Interviewer: The target is a DUF3768 domain-containing protein from Rhizobium: MRSLAMTSANHQEEAVDKAATIRTLNDTFRRNPTAGRVVITPAVSALPHDQRLALLMAVVGFDNFNAGDDPYNEHDFGAIEQDGVSYFWKIDYYDHDYDMASPDPANPHVTRRVLTIMRADEY

The starting minibinder is: ERLYYYLTPDGELVELSPEELPDNAIIVEVAARPRPPFPPLPPDPSDPEAAREAYRAYKAAERAAR

Folding the sequences together gives this model.
């Protein structure tokens, strides 16, 4: 069973490489999300124009990641405080038809990304 | 319902009318939430910390299924 130790090291390197690949794909998408779907809740849509715009900009430029909210460093979730209200954003990975989870979030050819922005109390 | 935005080269978001969309417009859908293909979320937590814990548990399960 000597392969277990070598397999463990390979899994850790692959997990780090996959996390870095996913992080890059997520950051690229979030910073200008023209290549996937962006969804906001009705409560976010109903914000006054300036507040809604500021929230979208805070998501686009988000860089306040921490291990508590992002333990795998994939940059797929974040929390924003704005005007006394807590918001969450997240990226989910779907297959081509948006029917099931993506078979491989590190592979953009088989993944459809959805960015969702909501109040924290809507999660 | 949909909203449309453009991110300028200077890094500003501008809301667009639907009649004048460039090829690279950001299309924003308004919906309660997307229909997930993954396990259902835990009971509706009104507490932001409980929501973070629920997300962390979901994320661990999603990663394990890869």
């Amino acid at each position: 069973m000597r392969s277990l130790a070598m397999t463990s090291a390979n899994h850790q390197e692959e997990a780090v490489d996959k996390a870095a690949t996913i992080r890059t794909l997520n950051d690229t998408f979030r910073r200008n999300p023209t290549a996937g779907r962006v969804v906001i809740t009705p409560a976010v849509s109903a914000l006054p124009h300036d507040q809604r715009l500021a929230l979208l900009m805070a998501v686009v430029g988000f860089d306040n990641f921490n291990a508590g909210d992002d333990p795998y460093n994939e940059h797929d979730f974040g929390a924003i405080e704005q005007d006394g209200v807590s918001y969450f954003w997240k990226i989910d990975y779907y297959d081509h038809d948006y029917d099931m989870a993506s078979p491989d979030p590190a592979n953009p050819h088989v993944t459809r990304r959805v960015l969702t922005i909501m109040r924290a109390d809507e999660y | 319902e949909r909203l449309y935005y453009y991110l300028t080269p200077d890094g500003e978001l501008v809301e667009l009318s639907p009649e004048e969309l460039p090829d690279n417009a950001i299309i924003v859908e308004v919906a309660a939430r997307p229909r997930p293909p993954f396990p259902p979320l835990p009971p509706d937590p009104s507490d932001p910390e409980a929501a973070r814990e629920a997300y962390r548990a979901y994320k661990a399960a999603e990663r394990a299924a890869r």

Designer: The structures and binding changes all come from computation, and nothing here is measured.

Interviewer: What does V30T+R66K do?

Designer: Predicted affinity falls. In the binder's third strand, T30 hydrogen-bonds to target S45 but gives up valine's packing against target I40 and P42. At the binder's tail, K66 loses arginine's salt bridge to target E74 and its contact with P105. Either loss could be responsible.

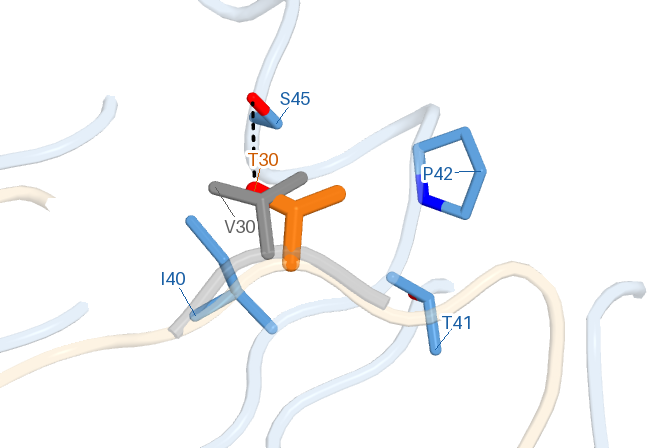
V30T beside target I40, T41, P42 and S45, with the old side chain gray, the new one orange and target residues blue. Dashes in these pictures mark polar contacts in a single prediction; the description keeps to bonds found in a majority of the models.

Interviewer: And L7Y+E62H?

Designer: The predicted effect is strongly negative. In the first strand, the bulkier Y7 leaves target N32 for V60. In the helix, H62 removes a negative charge near target E74 but finds no stable partner. These contacts don't explain so large a drop.

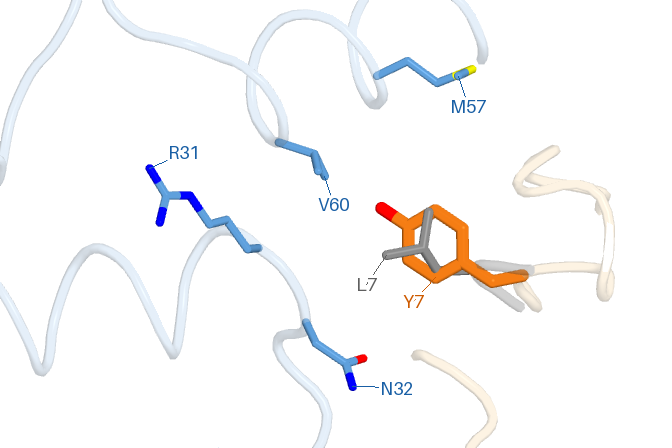
L7Y with target R31, N32, M57 and V60.

Interviewer: How about E15N+I26F?

Designer: This mutant is expected to reduce affinity. In the second strand, E15 hydrogen-bonds to target H49 and pairs with target R52; the shorter, neutral N15 merely rests against H49. In the third strand, F26 extends its packing from target P33 to T34 and V38, perhaps too little to repay the lost polar bonds.

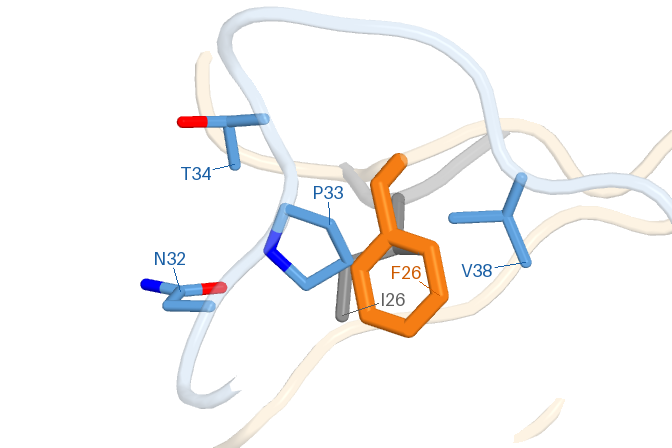
I26F with target N32, P33, T34 and V38.

Interviewer: What happens with L3M?

Designer: Predicted affinity is essentially unchanged. In the first strand, flexible methionine keeps leucine's contact with target R52 and also reaches I40 and S45, without evident benefit. The starting design remains the running best.

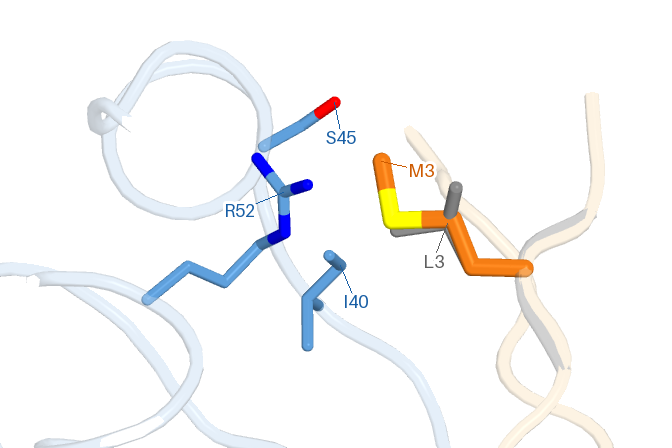
L3M with target I40, S45 and R52.

Interviewer: And L3Q+V30F?

Designer: The predicted effect is negative. Q3 adds a hydrogen bond to target R52, while F30 trades target I40 for T41. Nearby, the binder's loop changes partners, and its R35 loses a backbone hydrogen bond to target Y94. Both mutants at position 30 lose I40 and that bond, suggesting valine suits this spot, though neither isolates it.

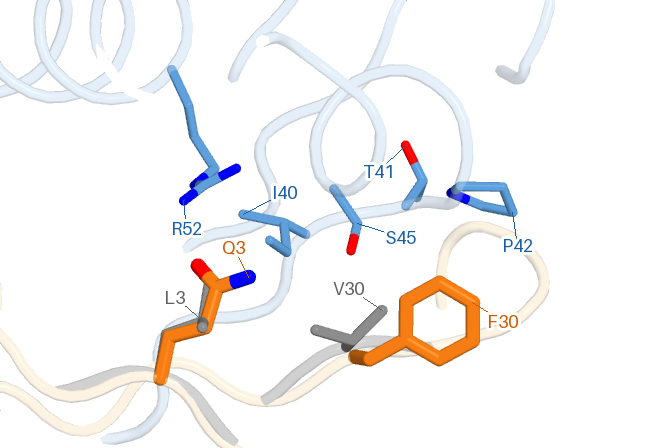
V30F and L3Q with target I40, T41, P42, S45 and R52.

Interviewer: What about L13V+E62I?

Designer: Predicted affinity drops. In the second strand, the shorter V13 keeps target M57 but exchanges L56 for L53, while I62 has no lasting contact. Binder R35 again loses its bond to target Y94. The two substitutions' effects can't be separated.

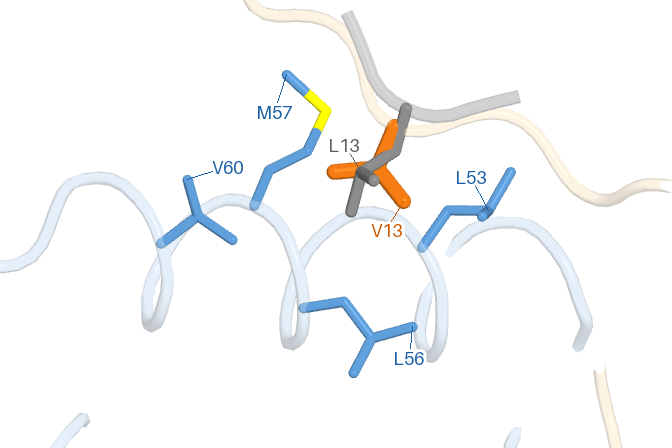
L13V with target L53, L56, M57 and V60.

Interviewer: What does Y55W do?

Designer: It is expected to enhance affinity. In the helix, tyrosine hydrogen-bonds to target D76 and lies against F77 and Y123. Tryptophan keeps both aromatic neighbors, packs against D76 and hydrogen-bonds to the backbone of target D69. Its broader ring probably fills the site better while still offering a donor. This becomes the running best.

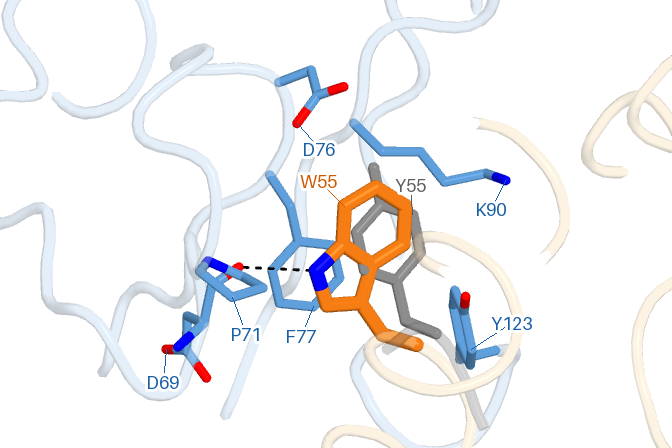
Y55W with target D69, P71, D76, F77, K90 and Y123.

Interviewer: With W55 in place, what about R35V+R56N?

Designer: Predicted affinity declines. In the loop, V35 touches target V39 but loses the backbone bond to Y94. In the helix, N56 preserves arginine's bond to the target G68 backbone, yet neighboring W55 loses its bond to target D69. The cost may therefore be partly indirect.

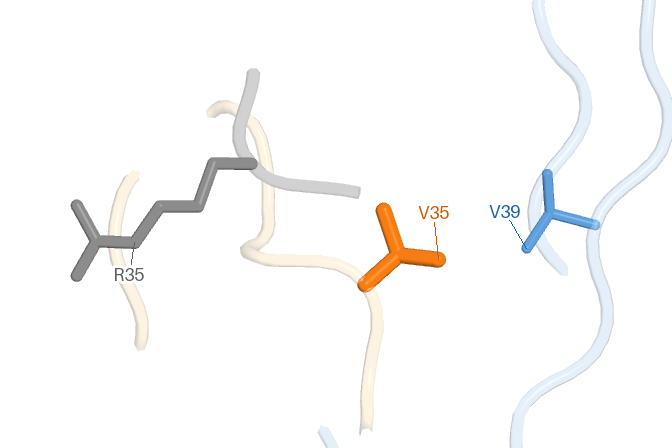
R35V near target V39, with the old binder laid onto the new pose.

Interviewer: And L13V+A25L?

Designer: This pair is expected to reduce affinity sharply. V13 contacts target L53, L56 and M57, and loop position 25 only grazes target T34 with either side chain. The contacts offer no clear explanation, although both mutants containing L13V score worse.

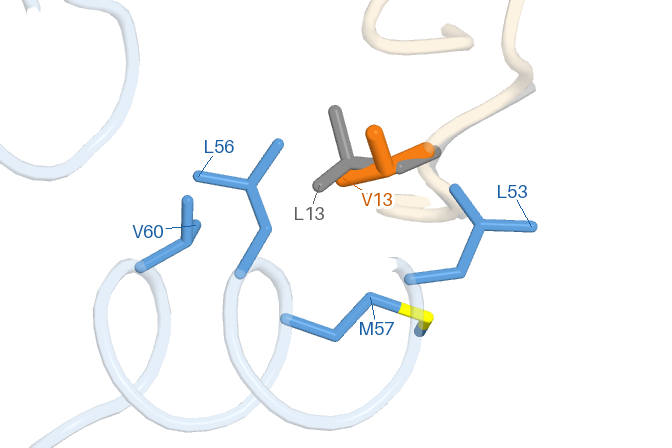
L13V against target L53, L56, M57 and V60.

Interviewer: How does L7N+A51V fare?

Designer: The predicted effect is neutral. N7 replaces packing against target N32 with a hydrogen bond to the target R31 backbone. In the helix, V51 touches target F88 and Y123, just as alanine does. Binder E29 loses its salt bridge to target R37, so gains and losses may cancel. Neither substitution is kept.

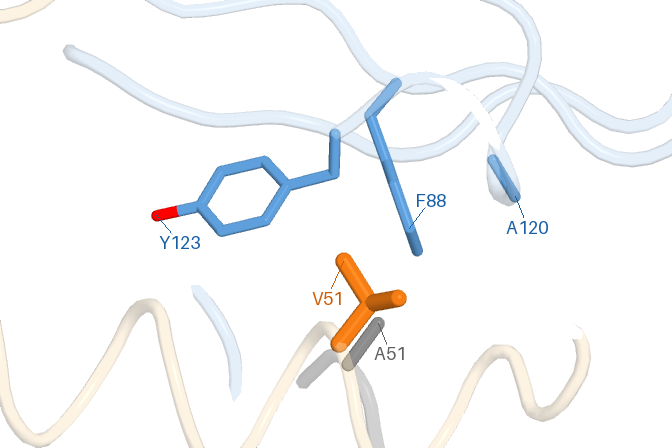
A51V with target F88, A120 and Y123.

Interviewer: What about R56K+E62R?

Designer: Predicted affinity goes down. K56 still bonds to the target G68 backbone, and R62, at a previously marginal position, pairs with target D76 and touches Y93. However, binder K59 shifts its salt bridge from target E74 to D70, and W55 again loses its bond to target D69. The new charge pair may come at the expense of existing interactions.

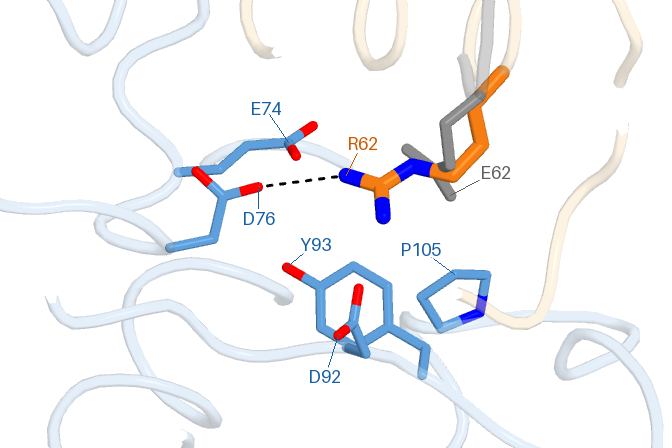
E62R with target E74, D76, D92, Y93 and P105.

Interviewer: And P48V+R52L?

Designer: Predicted affinity rises. Both sit in the binder's helix. V48 contacts target F88, whereas proline touches A120. L52 gives up arginine's salt bridge to target D69 but keeps F88 and adds F77, while binder R56 now pairs with D69. Nonpolar side chains plausibly suit this aromatic patch, though neither substitution can take sole credit. Both join W55 in the running best.

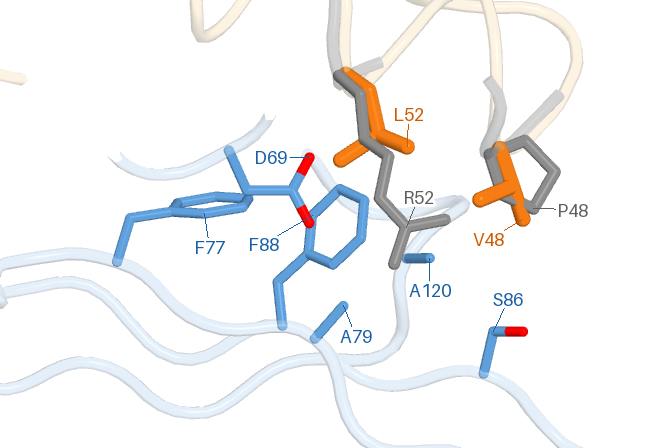
R52L and P48V with target D69, F77, A79, S86, F88 and A120.

Interviewer: From there, what does D44P+R63H do?

Designer: Predicted affinity holds about level. In the loop, D44 has no steady partner, and proline just brushes target D121 and Y123. Late in the helix, H63 stays against target Y72 but loses arginine's salt bridge to E74. The pair isn't carried forward.

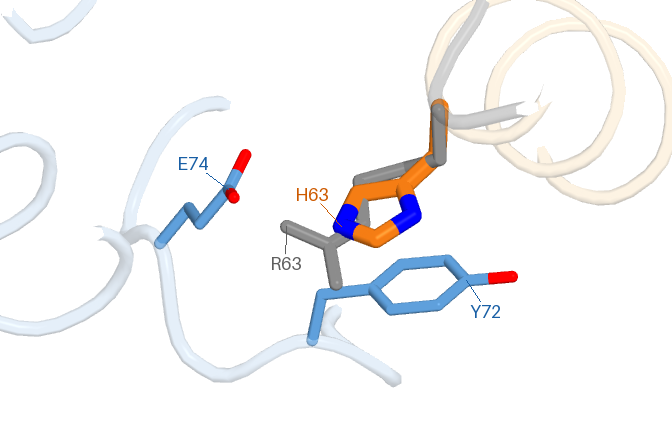
R63H, from the double mutant, with target Y72 and E74.

Interviewer: And R63H alone?

Designer: The predicted effect is negative. Histidine, usually uncharged, keeps target Y72 and offers E74 a hydrogen bond in place of the salt bridge. Binder R66 also loses target P105. This suggests that a positive charge helps here, and that D44P offsets its loss in the double mutant.

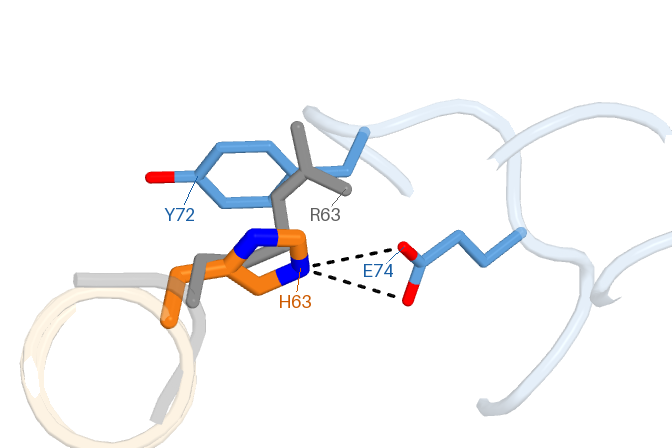
R63H alone with target Y72 and E74.

Interviewer: What happens with R35P?

Designer: Predicted affinity falls steeply. P35 packs against target V39 and T116, contacts that binder P34 loses. Its backbone bonds to target K90 instead of Y94, which binder P36 picks up, and binder P37 loses target D92. The loop seems to slip out of register. Like valine here, proline turns toward target V39, so arginine may better preserve the loop's placement.

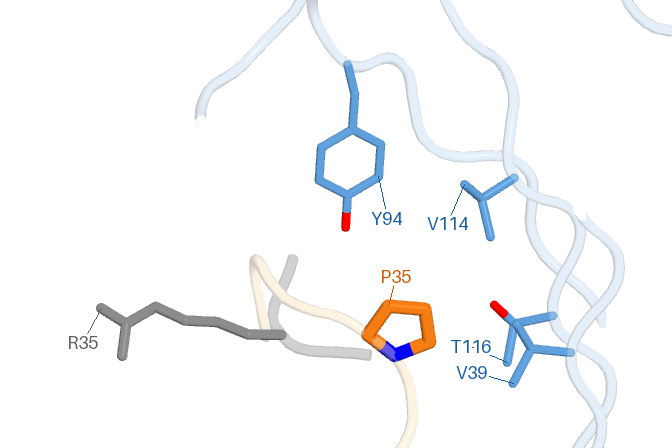
R35P with target V39, Y94, V114 and T116.

Interviewer: And L3F?

Designer: It is expected to reduce affinity. F3 touches target I40, S45 and R52, the same residues methionine reaches with no predicted change. The rigid ring may fit less comfortably, and binder W55 loses target K90, although Y58 gains a hydrogen bond to target D92.

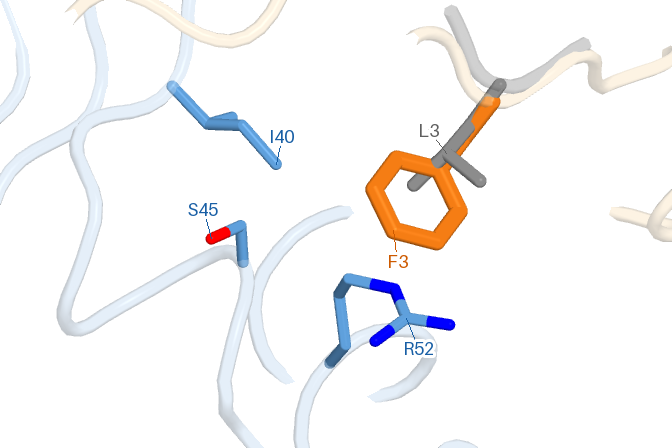
L3F with target I40, S45 and R52.

Interviewer: Which design is best overall?

Designer: The one carrying P48V+R52L+Y55W. Its predicted affinity is far above the start's, and its interface is modelled with confidence. Its sequence is: ERLYYYLTPDGELVELSPEELPDNAIIVEVAARPRPPFPPLPPDPSDVEAALEAWRAYKAAERAAR

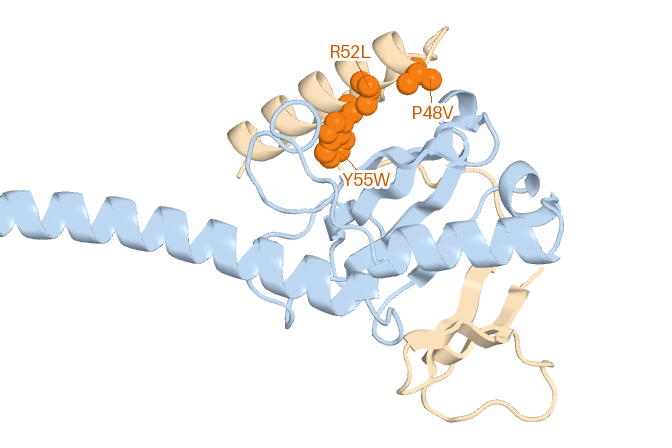
The final complex, with the target pale blue, the binder pale orange and side chains that differ from the start as orange spheres.

Interviewer: What does this target want from a binder?

Designer: The predictions favor a helix with nonpolar side chains at 48 and 52 against target F88 and F77, and tryptophan at 55, packing against target F77 and Y123 while bonding to the D69 backbone. Further along, they favor positive charges: binder R56, K59, R63 and R66 meet the target's acidic D69, E74 and D76.

On the sheet, the best design pairs the backbone of E29 and A31 with target V38 and I40, and sets V30 against I40. Binder Y5 and L13 cover the target's nonpolar helix around L53 and L56, while E15 engages target H49 and R52. In the loop, R35 holds its backbone bond to target Y94.

The predictions disfavor proline at 35, phenylalanine at 3 and histidine alone at 63. Paired substitutions also advise caution over shortening L13 or replacing E15, V30 or R56. Extra contacts alone don't raise predicted affinity, especially when they displace existing ones.